The target is a GNAT family N-acetyl transferase from Ligilactobacillus acidipiscis.

Target sequence: MPKIVIRSVRQEDLPSLWDIDTKVMTINEDPNRVFPADYDEFVHRLLKVSTLVAVAPQGKILGFLDYSYVLPIEMHGKQWNFEVAVDQAAQGLGVGKKLLQHLLVNAQAEKIVKISLRVLGTNPNAIGFYEHFGFQQEGHYKKEFFLNGRWVDDYQYALYYPYLNE

Starting minibinder sequence: SLTLEEVREMMEDAIGKLDSGEITEAEFIQQIKDIATVVDTGAASEEDPDAMLALMLELLGEHNQ

Every structure and binding outcome here is computed by a prediction model, and none is measured.

## Variant 1: positions 33 and 46

We begin with leucine in place of the binder's Lys33 and aspartate in place of its Glu46. This variant scores below the starting design. Lys33, in the binder's second helix, originally rests against the target's Asn106, while Glu46, in the third helix, has no stable partner. The variant cannot be placed reliably on the target, so we have no new contacts to read and cannot yet separate the two substitutions.

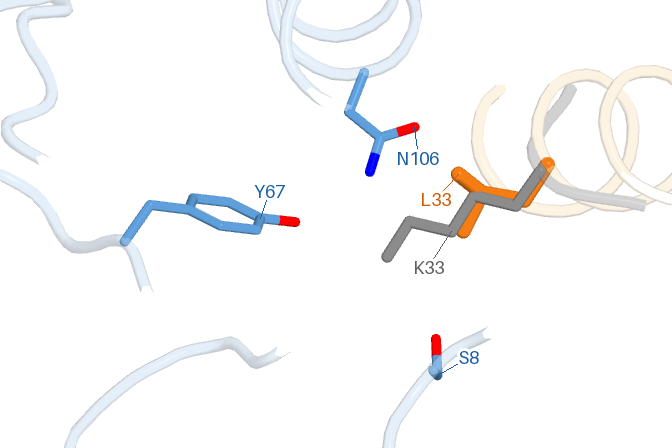
Leucine in place of Lys33, with the old side chain in gray, the new one in orange, and the target's Ser8, Tyr67 and Asn106 in blue. Dashes in these pictures mark polar contacts in a single prediction; the description keeps to bonds found in a majority of the models.

## Variant 2: position 40

With glutamate in place of the binder's Asp40, the design comes out far behind in the prediction. Asp40, in the second helix, lies against the target's Val5, forms a salt bridge with Lys98, and hydrogen-bonds to His102 and the backbone of Ile6. It thus reaches both a strand and a helix of the target. Glutamate keeps the charge, yet the binder's position becomes uncertain. The extra methylene probably pushes the carboxylate out of register with these partners.

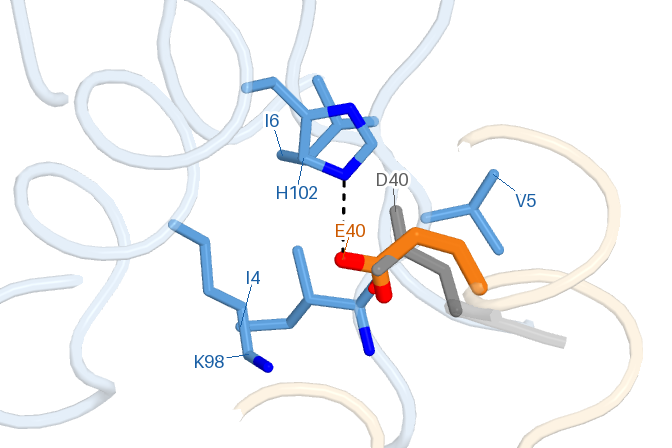
Glutamate in place of Asp40, with the target's Val5, Ile6, Lys98 and His102.

## Variant 3: positions 40 and 60

Next come histidine in place of Asp40 and phenylalanine in place of Leu60. The pair scores far below the starting design, with no dependable binding arrangement. Histidine lacks the negative charge that pairs with the target's Lys98, and phenylalanine adds bulk where Leu60, in the binder's third helix, meets the target's Gln108 and Ala109. Either could be responsible.

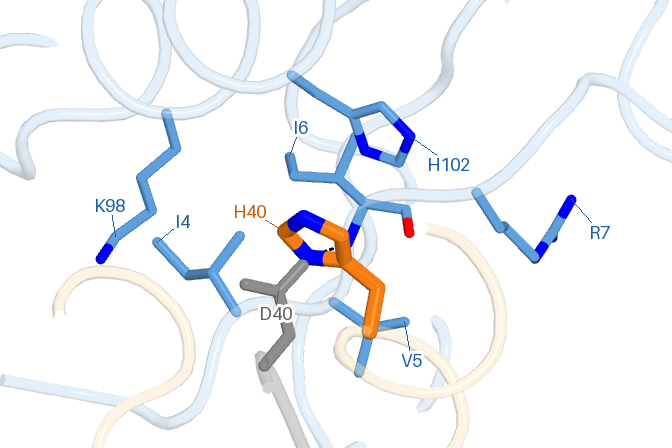
Histidine in place of Asp40, with target residues including Val5, Ile6, Lys98 and His102.

## Variant 4: position 46

Aspartate in place of Glu46, now on its own, scores level with the starting design. Neither acid holds a lasting contact with the target. This suggests that the setback in the first variant comes from Leu33, or from the combination.

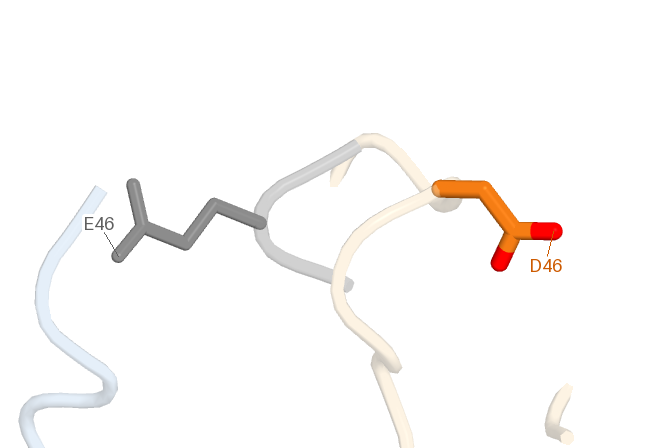
Aspartate in place of Glu46, with the old binder laid onto the new pose and no target residue near enough to draw.

## Variant 5: position 64

Phenylalanine in place of Asn64 leaves the prediction essentially unchanged. At the end of the binder's third helix, asparagine hydrogen-bonds to the backbone of the target's Gln108 and leans on Lys111. The ring gives up that bond, keeps Lys111 and adds Ala109. Extra nonpolar contact may offset the lost bond, and we keep asparagine.

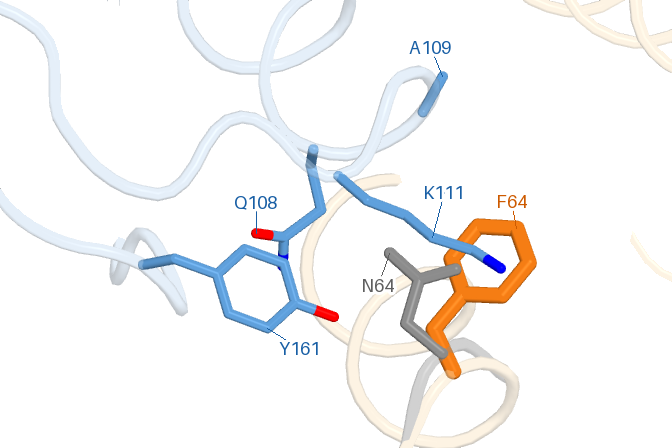
Phenylalanine in place of Asn64, with the target's Gln108, Ala109, Lys111 and Tyr161.

## Variant 6: position 46

Here we have glutamine in place of Glu46, and the result is about even with the starting design. Removing the charge gives this position no steady partner. The backbone hydrogen bond from the binder's loop residue Ala43 to the target's Lys3 disappears, at no evident cost. The substitution is not kept.

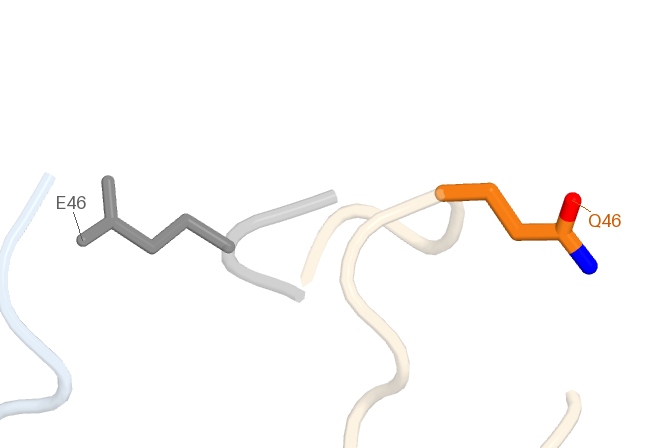
Glutamine in place of Glu46, with the old binder laid onto the new pose and no target residue within drawing range.

## Variant 7: position 29

With histidine in place of Ile29, the variant scores far above the starting design. Isoleucine, in the binder's second helix, contacts only Glu110, at the end of the target's helix. Histidine reaches both Glu110 and Ala109. A flat, polar ring plausibly suits a small methyl group beside a carboxylate better than a branched hydrocarbon does. This variant becomes the current lead, and His29 carries forward.

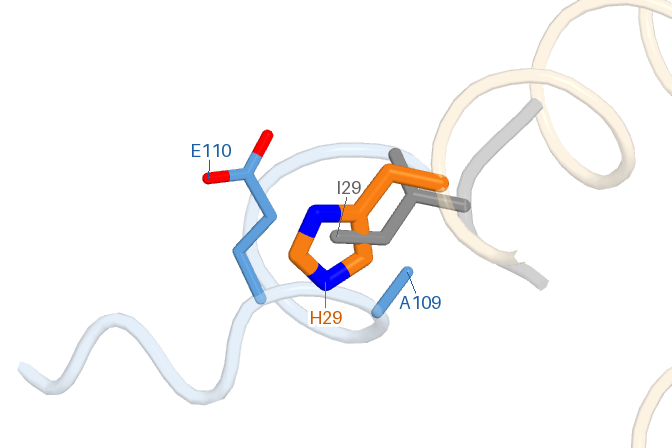
Histidine in place of Ile29, with the target's Ala109 and Glu110.

## Variant 8: position 58

Histidine in place of Glu58 comes out behind the current lead in the prediction. Neither side chain at this position in the binder's third helix engages the target consistently, so the contacts do not explain the drop. One possibility is that glutamate better supports the helix itself.

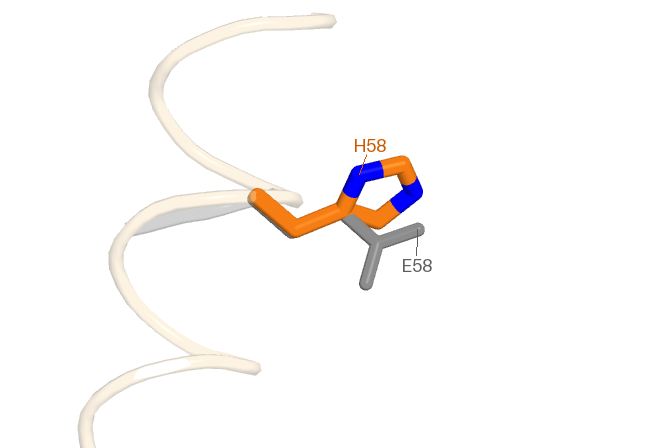
Histidine in place of Glu58, with no target residue close enough to show.

## Variant 9: position 57

Now take alanine in place of Leu57, which scores about the same as the current lead. Leucine, in the binder's third helix, nestles against the target's Leu104, Val105 and Gln108. Alanine loses that packing, touches the target's Leu164, and retains the hydrogen bond from its own backbone to Gln108. A well-connected side chain can apparently be dispensable, although Leu57 stays in the design.

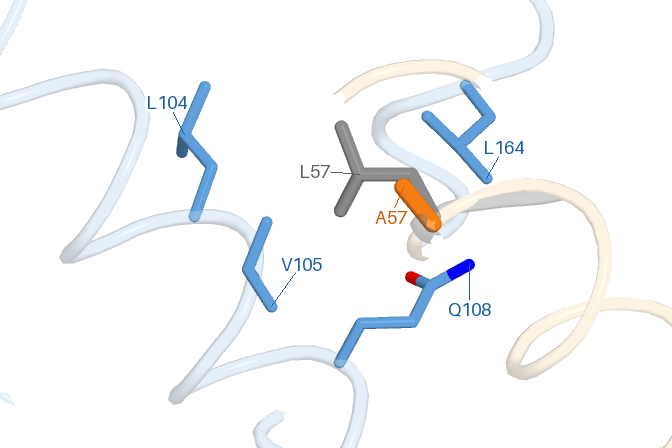
Alanine in place of Leu57, with the target's Leu104, Val105, Gln108 and Leu164.

## Variant 10: positions 29 and 41

This variant has isoleucine in place of His29 and valine in place of Thr41, and it scores below the current lead. Isoleucine again misses the target's Ala109. Valine, further along the binder's second helix, keeps threonine's contact with the target's Val5 but loses the backbone hydrogen bond to Lys3. The binder's Thr37 also loses its bond to the backbone of the target's Ile6. Undoing His29 is a likely cause, given the seventh variant, and valine's own effect remains unknown.

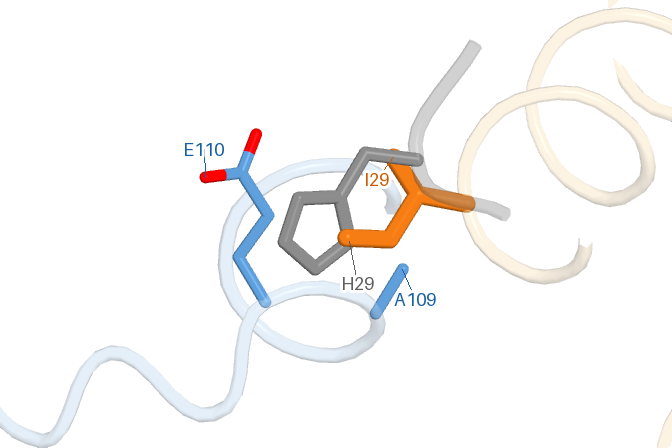
Isoleucine in place of His29, with the target's Ala109 and Glu110.

## Variant 11: position 41

Glutamate in place of Thr41 comes out ahead in the prediction. The contacts stay the same: the side chain lies against the target's Val5, and the backbone hydrogen-bonds to Lys3. They therefore do not explain the gain. Glutamate favors helices more than threonine does, and its charge may suit the nearby lysine, though no salt bridge appears. Glu41 joins His29 in the current lead.

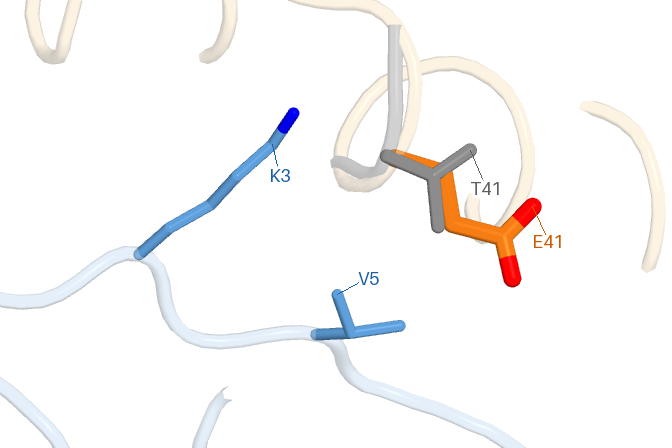
Glutamate in place of Thr41, with the target's Lys3 and Val5.

## Variant 12: position 60

With serine in place of Leu60, the design scores far below the current lead. Leucine covers the target's Gln108 and Ala109, and without it the binder has no trustworthy placement. Serine is probably too small and polar to cover that surface. Since the earlier variant containing phenylalanine also fares badly, a medium-sized aliphatic side chain looks the safest choice.

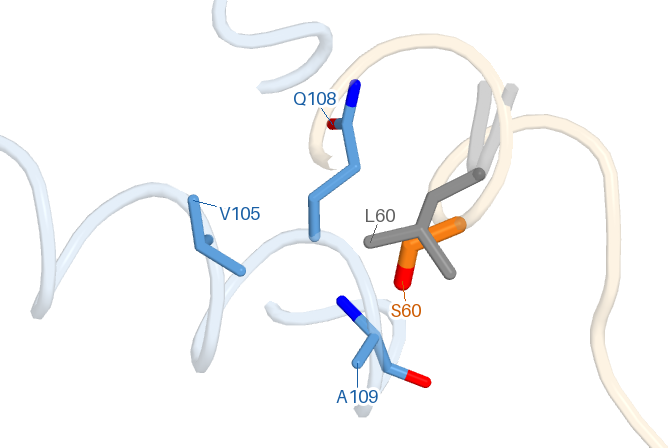
Serine in place of Leu60, with the variant laid onto the earlier design's pose beside the target's Val105, Gln108 and Ala109.

## Variant 13: position 54

Arginine in place of Ala54 puts the design behind in the prediction. This position in the binder's third helix makes no persistent target contact before or after. The long, charged side chain finds no partner, and the contacts leave the loss unexplained.

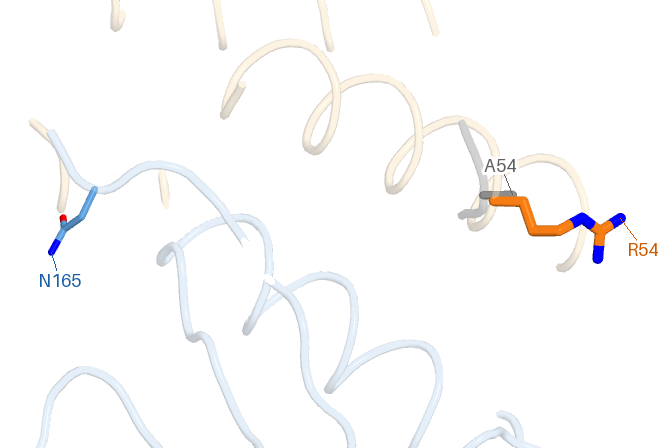
Arginine in place of Ala54, with the target's Asn165.

## Variant 14: positions 42 and 49

Now we have glutamate in place of Gly42 and alanine in place of Pro49. Together they score above the current lead. Before and after, position 42 in the binder's second helix only grazes the target's Lys3, and position 49 in the third helix just brushes Lys98. With contacts unchanged, the gain may come from better helices, since glycine is flexible and proline lacks a backbone amide hydrogen. We cannot credit either substitution alone, and both enter the current lead.

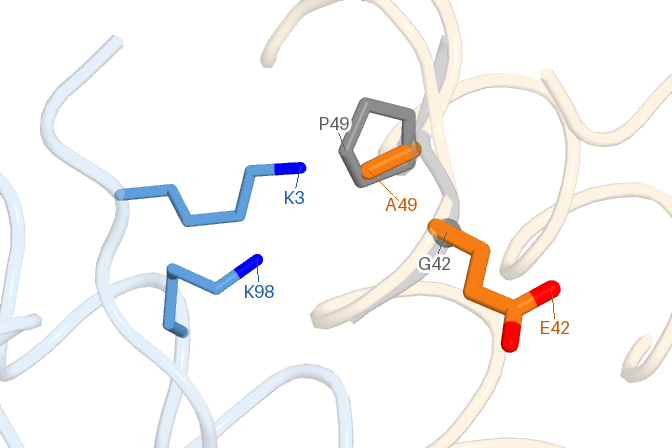
Glutamate in place of Gly42 and alanine in place of Pro49, with the target's Lys3 and Lys98.

## Variant 15: position 36

Leucine in place of Ala36 scores below the current lead. Alanine, in the binder's second helix, makes only glancing contact with the target's His102, whereas leucine presses against His102 and Val105. More contact is no help here. Perhaps the larger side chain crowds His102, which is also a partner of the binder's Asp40.

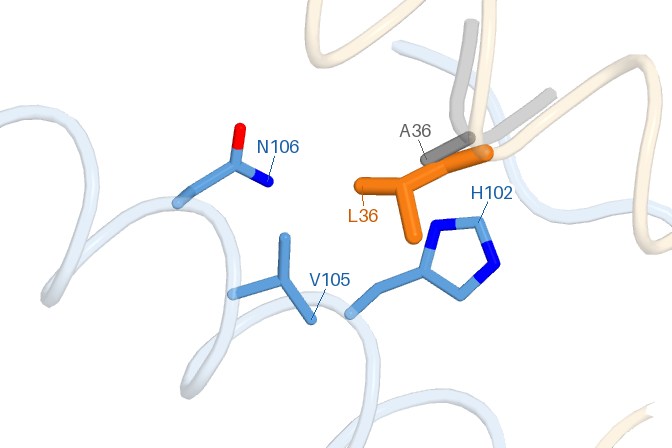
Leucine in place of Ala36, with the target's His102, Val105 and Asn106.

## Variant 16: position 33

For serine in place of Lys33, the prediction is roughly a tie with the current lead. Lysine's contact with the target's Asn106 gives way to faint touches on Asn106 and Ser8. Neither its length nor its charge seems essential. Read alongside the first variant, this hints that the site tolerates polar side chains better than leucine. Lys33 remains.

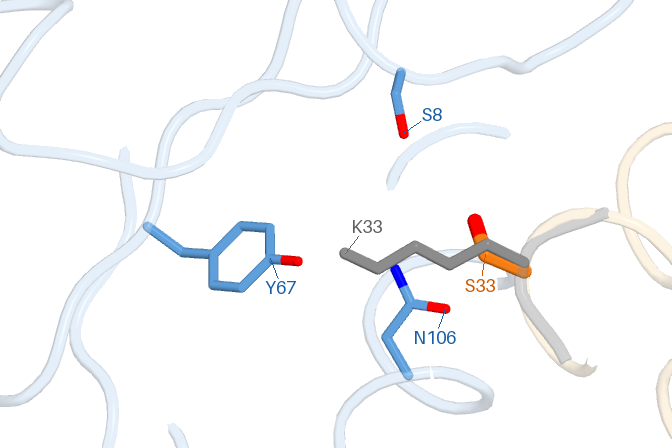
Serine in place of Lys33, with the target's Ser8, Tyr67 and Asn106.

## Variant 17: position 40

With tyrosine in place of Asp40, the variant comes out far behind in the prediction. Tyrosine lies against the target's Val5, Ile6, Lys98 and His102 and hydrogen-bonds to the backbone of Lys98. The binder's His29 even gains a bond to the backbone of the target's Ala109. But the salt bridge is gone, as are aspartate's hydrogen bonds to Ile6 and His102. Taken with the glutamate and histidine variants, this suggests that the site needs both a negative charge and a short reach.

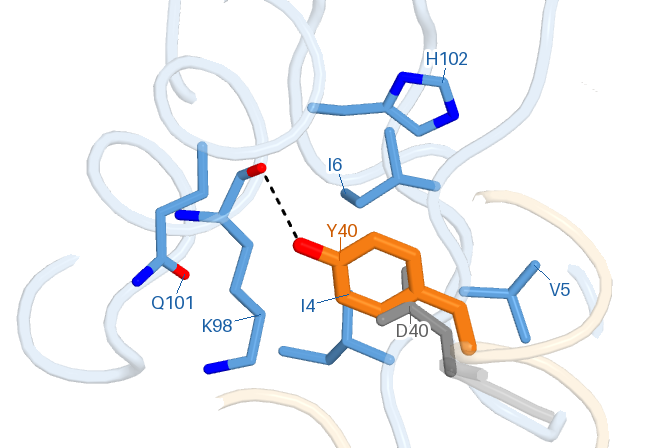
Tyrosine in place of Asp40, with target residues including Val5, Ile6, Lys98 and His102.

## Variant 18: positions 29 and 46

Tyrosine in place of His29, together with arginine in place of Glu46, scores on a par with the current lead. Tyrosine keeps histidine's contacts with the target's Ala109 and Glu110. Glu46 by now skims the target's Lys98, whereas arginine reaches its Met1 and hydrogen-bonds to the backbone of Leu93. The binder's Asn64 also gains a bond to the target's Tyr161. These additions bring no net benefit, though opposing effects could cancel, and neither substitution is kept.

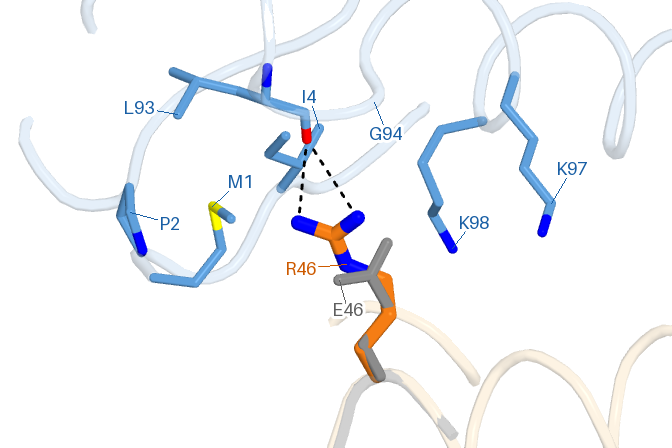
Arginine in place of Glu46, with target residues including Met1, Leu93 and Lys98.

## What the predictions favor

The best design overall is the fourteenth variant, carrying His29, Glu41, Glu42 and Ala49. It scores far above the starting design, and its interface is predicted with confidence.

Final sequence: SLTLEEVREMMEDAIGKLDSGEITEAEFHQQIKDIATVVDEEAASEEDADAMLALMLELLGEHNQ

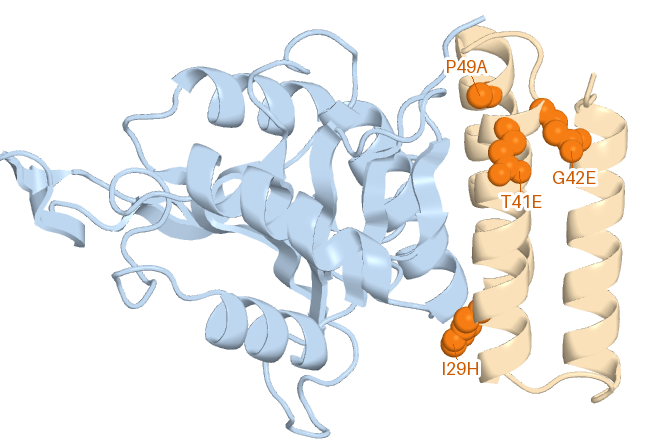
The final complex, with the target in pale blue, the binder in pale orange, and side chains that differ from the start as orange spheres.

The predictions favor a binder that lays two helices against the target helix running from Lys97 to Glu110 and the neighboring strand. They are strictest about binder position 40, where a short aspartate links the target's Ile6, Lys98 and His102. They also favor leucine at 60 against the target's Gln108 and Ala109, and a polar ring at 29 against Ala109 and Glu110. Histidine works there, and tyrosine may too.

Around these, the modelled interface uses the binder's Thr37 to bond to the target's strand, Asp50 to pair with the target's Lys97, and nonpolar Ile32, Leu53 and Met56 to cover the target helix, though none of these is varied. Glutamate is favored at binder position 41, as is the pair Glu42 and Ala49. Positions 46, 57 and 64 tolerate the substitutions tried alone, and 33 accepts serine.

The predictions argue against longer or uncharged side chains at binder position 40, serine at 60, added bulk at 36, and probably leucine at 33. Arginine at 54 and histidine at 58 also lose ground despite making no steady contact. Throughout, extra contacts alone are a poor guide to stronger predicted binding.